# Mutating a minibinder against a Fic/DOC family protein

The target is a Fic/DOC family protein from Eubacteriales.

Target sequence: MYPWAGKVRSVDIAKSNMFCKVQFIETQADEIFGKLKNDCYLEGLPKEKFAKKAAYYFSEINALHPFREGNGRTQREFIRQLAYQSGYILHFSAISEQEMVQASIDSFVCNYKKMEALFIKIIKER

Starting binder sequence: MKRLWAMLLILRAFLKQAEKLKERGDDRHPPIINFIFVSAKILERALKKFAKDNGGGGDDDDGRFDLKEVEMMRSLVVAMLREAEEIAEQ

Computed backbone of the complex, before any changes:
Amino acid sequence: MYPWAGKVRSVDIAKSNMFCKVQFIETQADEIFGKLKNDCYLEGLPKEKFAKKAAYYFSEINALHPFREGNGRTQREFIRQLAYQSGYILHFSAISEQEMVQASIDSFVCNYKKMEALFIKIIKER
Amino acid sequence: MKRLWAMLLILRAFLKQAEKLKERGDDRHPPIINFIFVSAKILERALKKFAKDNGGGGDDDDGRFDLKEVEMMRSLVVAMLREAEEIAEQ
């Protein structure tokens, strides 16, 4: 008997039932914003470190409702406000649509390197 | 379309868990990777059929919205399958 076989089936069934509910998205959002609160809303970080963390949180929020019109603007505004409060400006207009799409695809599978590079490119002192 | 997005988000959560388990040497990740691979293949077929059914003539707002979103979802599924293969090969 393979003990892992029963464990995998149980996890799959429980996760499947939970995943059919809109509440899963809300739970994931609560985790992301809870992490952000524990990161002190990125205050006090040097520019490069801020850019990398902002890229991470932007990517995680984007993954919840990727590429819906309106959600993209709200997410950019949220991160832009975090940057402003920390003394930075994020020039999202310098990112092409193609660059953002590819960075978002990569970050969906937790490869944040392209998004980090984009944020480092567009961040400036306020 | 919300059910398909929810499934994709669920697979992302499983991918993160499998990466975490593999990173710490926990041997429970291969069954999770196999589940991701199978489920992503099913999702890929569903999205391809959805695009085919709507690509046959829809040019209204609903058709335009669905096709753009479907194409992005297909790109995310392809990325998911590639990442799952890389984890399995390590």

All structures here are computed rather than measured, and every verdict on binding is a prediction drawn from a modelled interface.

## 1. W5E/L11A

For W5E/L11A, the model predicts severely impaired binding, with no reliable pose. In binder helix 1, W5 rests against target P66, while L11 has no steady target contact. Trading a broad aromatic ring for a carboxylate plausibly spoils the packing on proline, though L11A could also contribute. The starting binder remains the parent sequence.

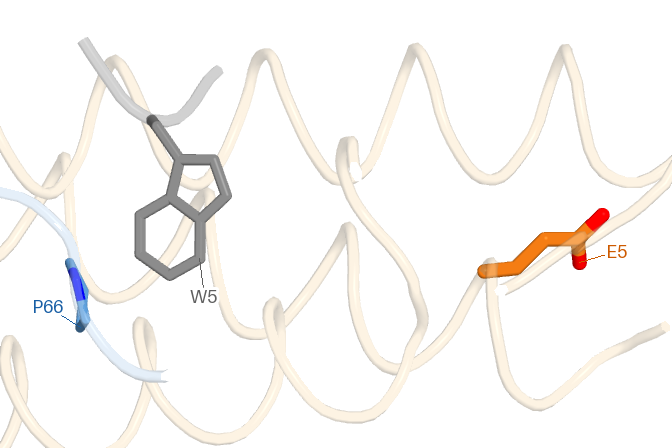
W5E near target P66, with the variant overlaid on the earlier pose (old side chain gray, new one orange, target residues blue). Each close-up shows one of several predicted models, with close polar atoms joined by dashes; only those that persist from model to model count as bonds in the text.

## 2. F35N

In the F35N variant, predicted recognition of the target improves over the parent sequence. F35, in binder helix 2, lies against target D12, whereas N35 has no steady contact and the pose shifts. A phenyl ring is a poor partner for aspartate, so removing it may let the binder settle more favorably. F35N is carried forward.

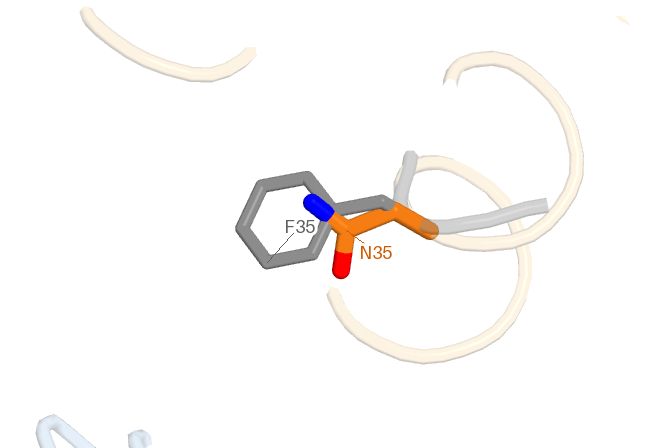
F35N, with the old binder overlaid on the new pose and no target residue close enough to draw.

## 3. E89A

With E89A in place, predicted binding is about the same as for the parent sequence. Neither side chain at this position, near the end of binder helix 3, holds a target contact. The pose moves, but the charge appears dispensable. The mutation is not kept.

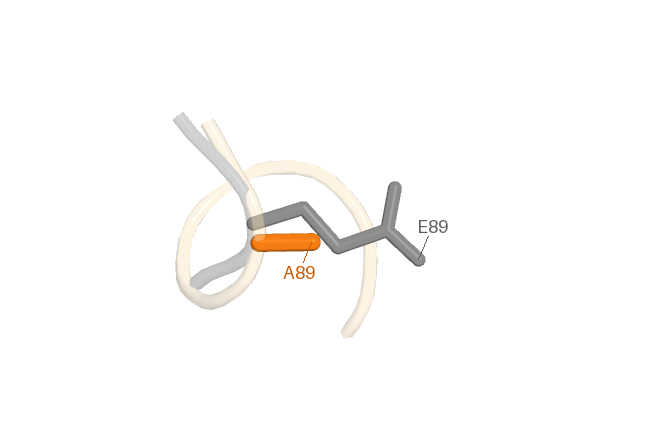
E89A, with the old binder overlaid on the new pose and no target residue within drawing range.

## 4. K2D/A6L/P30T

Set against the parent sequence, K2D/A6L/P30T is predicted to bind better. Binder positions 2 (helix 1) and 30 (helix 2) have no steady target contact before or after. L6 lies against target K21, as A6 does, and may cover more of the lysine's hydrocarbon stem. The pose also shifts, and no single mutation can take the credit. All three enter the parent sequence.

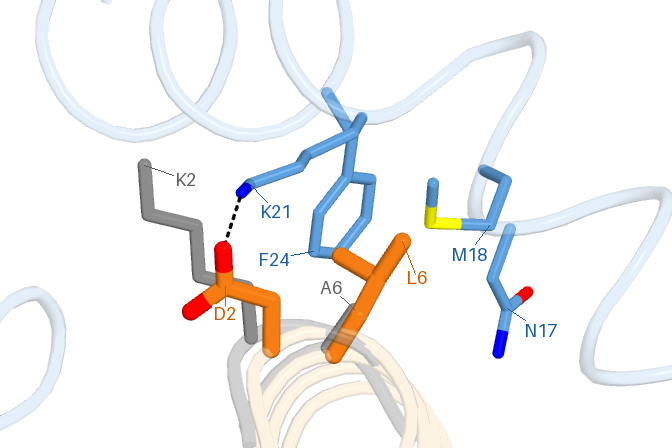
A6L and K2D near target N17, M18, K21 and F24, with the old binder overlaid on the new pose.

## 5. L6M/L9V/L15F

The L6M/L9V/L15F mutant preserves predicted binding. In binder helix 1, M6 reaches beyond target K21 to M18 and V22, V9 keeps target L64 and adds I25, and F15 takes over leucine's contact with target V109. Binder W5 also gains target L64 and H65, and binder I10 gains target K21. These hydrophobic swaps are tolerated together, but the extra contacts bring no net benefit. The parent sequence stays.

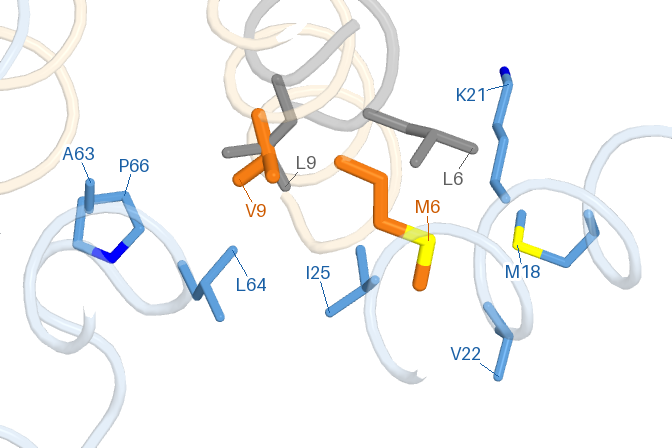
L9V and L6M among target M18, K21, V22, I25 and L64.

## 6. R3W/L15I/M80Y

The model returns greatly impaired binding for R3W/L15I/M80Y and cannot place the binder with confidence. In the parent sequence, R3 has no steady contact, L15 meets target V109, and M80 in helix 3 meets target F108. A rigid tyrosine may not fit where flexible methionine does, and isoleucine branches closer to the backbone than leucine. Any of the three could be responsible, and none is kept.

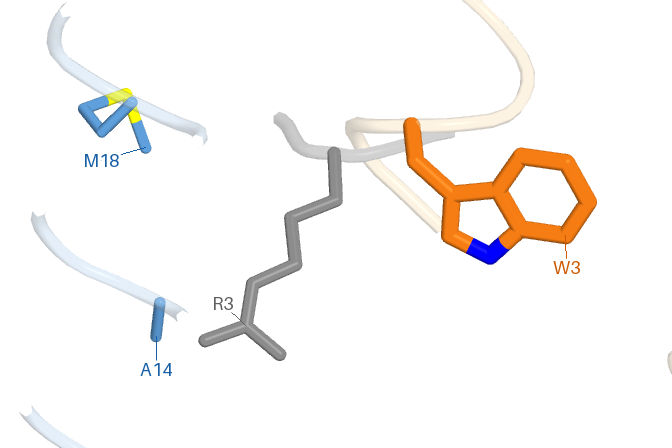
R3W near target A14 and M18.

## 7. W5E

In the W5E variant, predicted recognition is far poorer than in the parent sequence, and no dependable pose emerges. Binder W5 in this parent touches both target P66 and F108. Glutamate cannot replace the indole's nonpolar surface, and burying its charge there would be costly. Tested alone, this mutation marks W5 as a likely anchor and could account for design 1 as well. W5 stays.

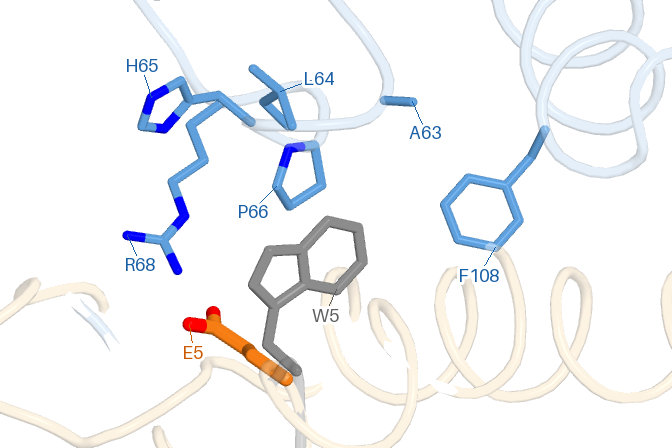
W5E near target A63, L64, H65, P66 and F108, with the variant overlaid on the earlier pose.

## 8. W5E/I10K

With W5E/I10K in place, predicted binding is far weaker than for the parent sequence, again without a trustworthy pose. The mutations replace the tryptophan on target P66 and F108 and the isoleucine on target F24, both in binder helix 1. Since W5E alone has this effect, the design says little about lysine at position 10. The pair is dropped.

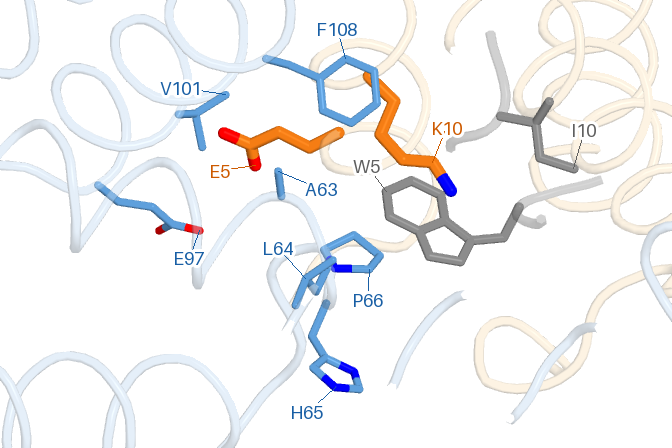
W5E and I10K overlaid on the earlier pose, with target L64, P66, V101 and F108 among the residues drawn.

## 9. I10V/R12I/L15I

Relative to the parent sequence, I10V/R12I/L15I is predicted to be far worse, with no credible pose. Binder I10 and L15 touch target F24 and V109, respectively. Between them in helix 1, R12 forms a salt bridge with target E60, lies against A63 and F108, and hydrogen-bonds to the backbone of S107 and F108. Isoleucine can make none of those polar interactions, so R12I is the leading suspect, although L15I also appears in design 6. The parent sequence stands.

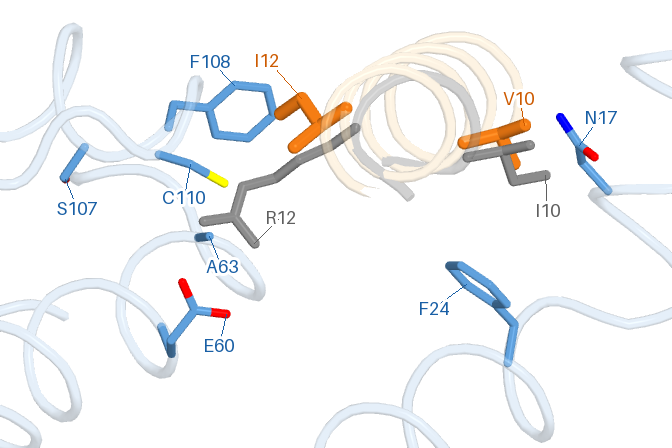
R12I and I10V near target F24, E60, A63, S107 and F108, with the variant overlaid on the earlier pose.

## 10. P31R/E83N

The P31R/E83N mutant leaves predicted binding essentially unchanged. Position 31 in binder helix 2 has no steady target contact as proline or arginine. In helix 3, N83 touches target V109 just as E83 does, suggesting that this contact needs no negative charge. Neither mutation is adopted.

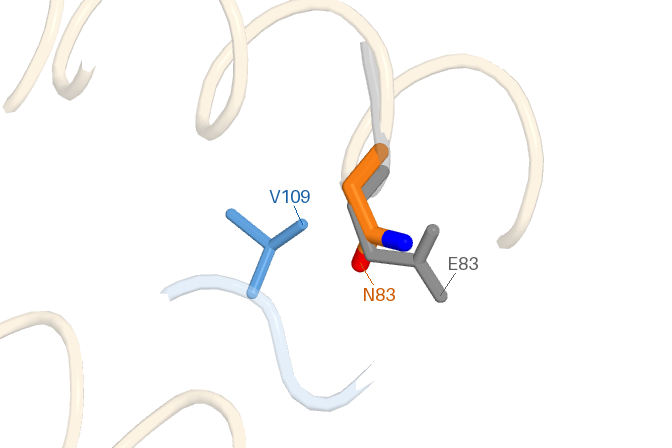
E83N beside target V109.

## 11. E19D/N35Y/L76Y

Modelling E19D/N35Y/L76Y gives sharply impaired binding and no settled pose. Binder E19 only grazes target V109 and C110, N35 has no steady contact, and L76 in helix 3 sits against target I105 and F108. Tyrosine may crowd that nonpolar site, while N35Y restores an aromatic ring where removing one helps in design 2. These effects cannot be separated, and the parent sequence is retained.

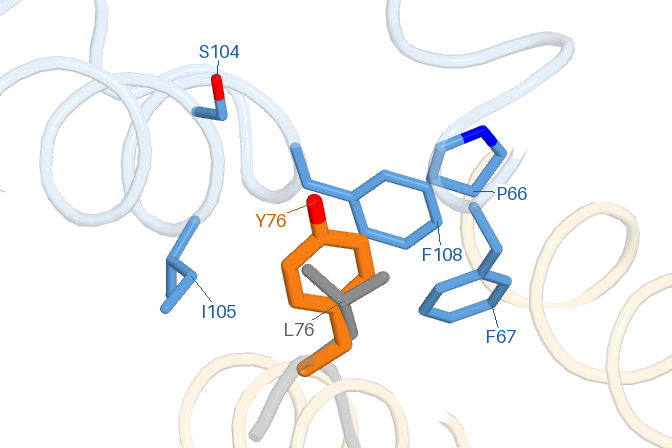
L76Y among target P66, F67, S104, I105 and F108.

## 12. A79W

In the A79W variant, predicted recognition falls far below that of the parent sequence, and the model finds no convincing pose. A79, in binder helix 3, only brushes target I105 and V109. A light contact need not mean spare room: tryptophan is probably too large to fit between this helix and the target's. Alanine stays.

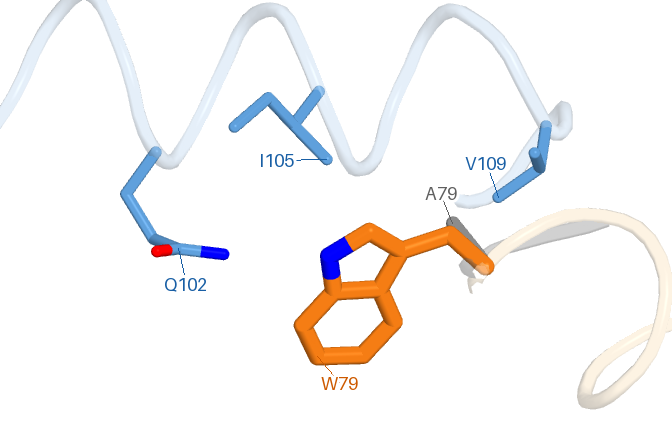
A79W near target Q102, I105 and V109.

## 13. E19I/G55K

With E19I/G55K in place, predicted binding is far stronger than for the parent sequence. Where binder E19 merely skims target V109 and C110, I19 settles against C110, and a nonpolar side chain should suit that surface better than a carboxylate. Position 55 has no steady target contact either way, though lysine may stabilize binder helix 2, since glycine favors helices poorly. The gain belongs to the pair, and both are carried forward.

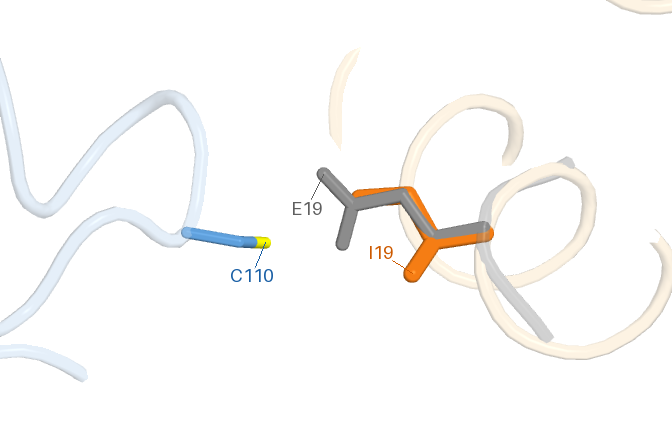
E19I beside target C110, with the old binder overlaid on the new pose.

## 14. L8N/A46I/E83K

Compared with the parent sequence, L8N/A46I/E83K is predicted to bind worse. Binder L8 lies against target F108, which the smaller, polar N8 scarcely reaches. K83 keeps the contact with target V109, but binder A79 loses its own, and position 46 in helix 2 has none before or after. Thinner nonpolar cover on F108 is a plausible but unisolated cause. All three are discarded.

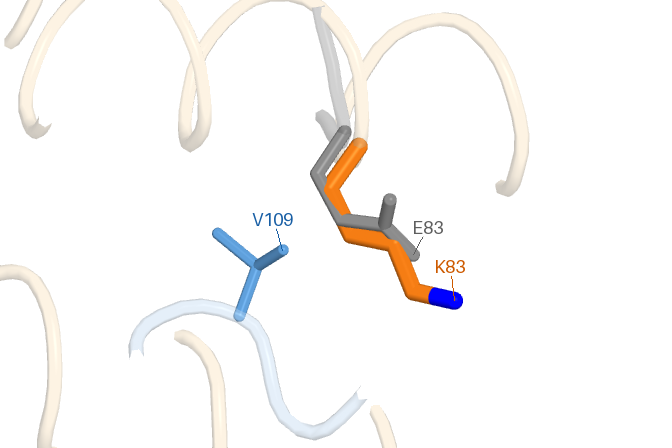
E83K beside target V109.

## 15. R3S/A46V

The R3S/A46V mutant shows diminished predicted binding. Neither binder position has a steady target contact before or after, so the contacts do not explain the loss. As in design 14, a β-branched residue replaces helix-friendly A46, which hints at an effect on the binder's fold, but R3S may matter too. The parent sequence is unchanged.

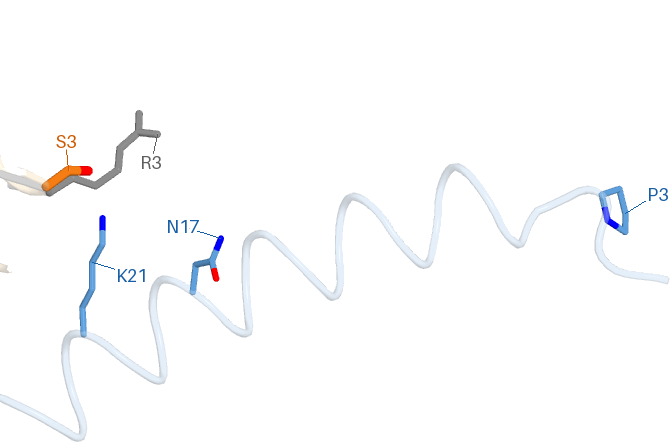
R3S near target P3, N17 and K21.

## 16. I10K

For I10K, the model predicts improved binding. K10 in binder helix 1 lies against target F24, as isoleucine does. Lysine's hydrocarbon stem can preserve that packing while its charged tip reaches water or interacts with the aromatic ring, though the contacts do not establish why it helps. This result supports blaming W5E in design 8. I10K joins the parent sequence.

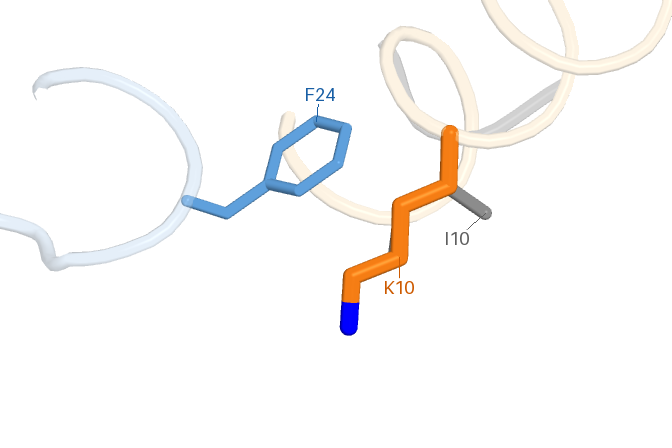
I10K beside target F24.

## 17. R12K/E69D/L76A

In the R12K/E69D/L76A variant, predicted recognition is poorer than in the parent sequence. Binder K12 keeps the salt bridge to target E60, the hydrogen bond to the S107 backbone and the packing on F108, but loses A63 and the bond to the F108 backbone. In binder helix 3, D69 still touches target F67, A76 keeps target F108 but loses I105, and M80 loses target F108.

New contacts, from binder W5 to the target A63 backbone, binder L9 to target A63 and binder F65 to target F67, do not compensate. Arginine's richer hydrogen bonding and leucine's bulk may both matter. None of the mutations is kept.

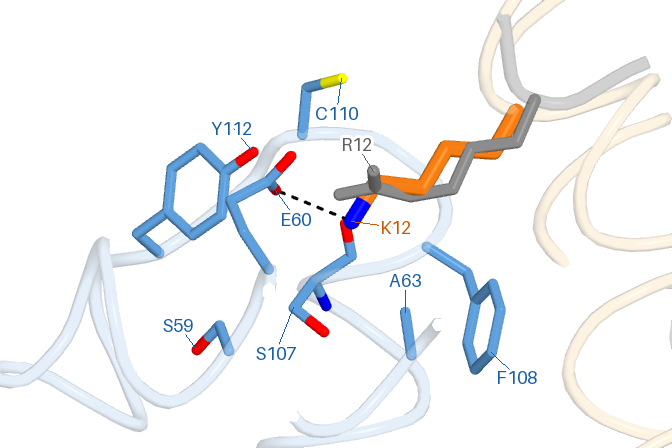
R12K among target E60, A63, S107, F108 and C110.

## 18. E83G

With E83G in place, predicted binding roughly matches the parent sequence. Glycine gives up the contact with target V109, but binder M80, a turn away in helix 3, picks it up. That handover may explain why the side chain is dispensable. The mutation is not carried forward.

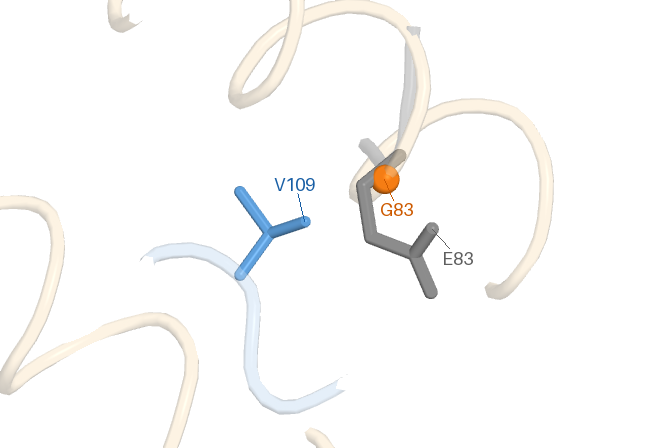
E83G beside target V109.

## The resulting binder

Design 16 is the best overall, carrying K2D/A6L/I10K/E19I/P30T/F35N/G55K. It has a confidently modelled interface and is predicted to bind far better than the starting binder.

Final sequence: MDRLWLMLLKLRAFLKQAIKLKERGDDRHTPIINNIFVSAKILERALKKFAKDNKGGGDDDDGRFDLKEVEMMRSLVVAMLREAEEIAEQ

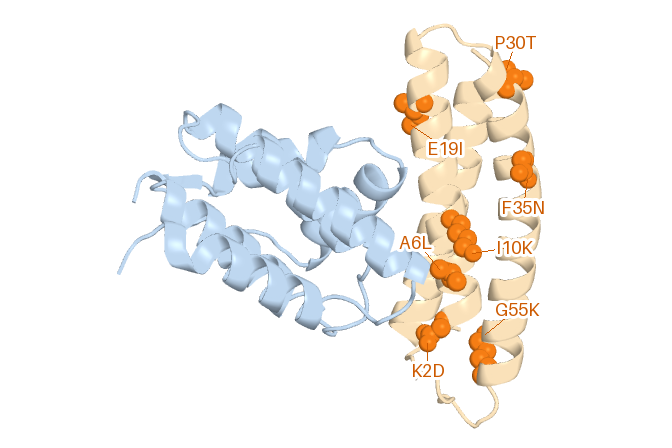
The whole final complex, with the target pale blue, the binder pale orange and side chains that differ from the start as orange spheres.

## What the predictions favor

The predictions favor a largely nonpolar interface carried by binder helices 1 and 3. Tryptophan at binder position 5 is the best-supported anchor: in the final model it spans target A63, L64, P66, F67 and F108 and hydrogen-bonds to the L64 backbone. Binder R12 and K16 supply positive charge for target E60, with arginine also reaching the target's S107 and F108 backbone.

Around these, binder L8, L76 and M80 cover target F108, while M72 meets target F67, V101 and I105. Hydrophobic side chains suit binder position 9 on target I25 and L64, position 15 on target V109, and position 19 on target C110. Target F24 takes binder L6 and K10, with lysine preferred over isoleucine at 10. Binder positions 83 and 89 tolerate the changes tried.

The clearest things to avoid in the binder are glutamate at 5, tryptophan in place of the small A79, and phenylalanine at 35. Evidence from combined mutations also argues, less firmly, against replacing R12, making position 8 polar, resizing L76, or putting tyrosine at 80 or a β-branched residue at 46.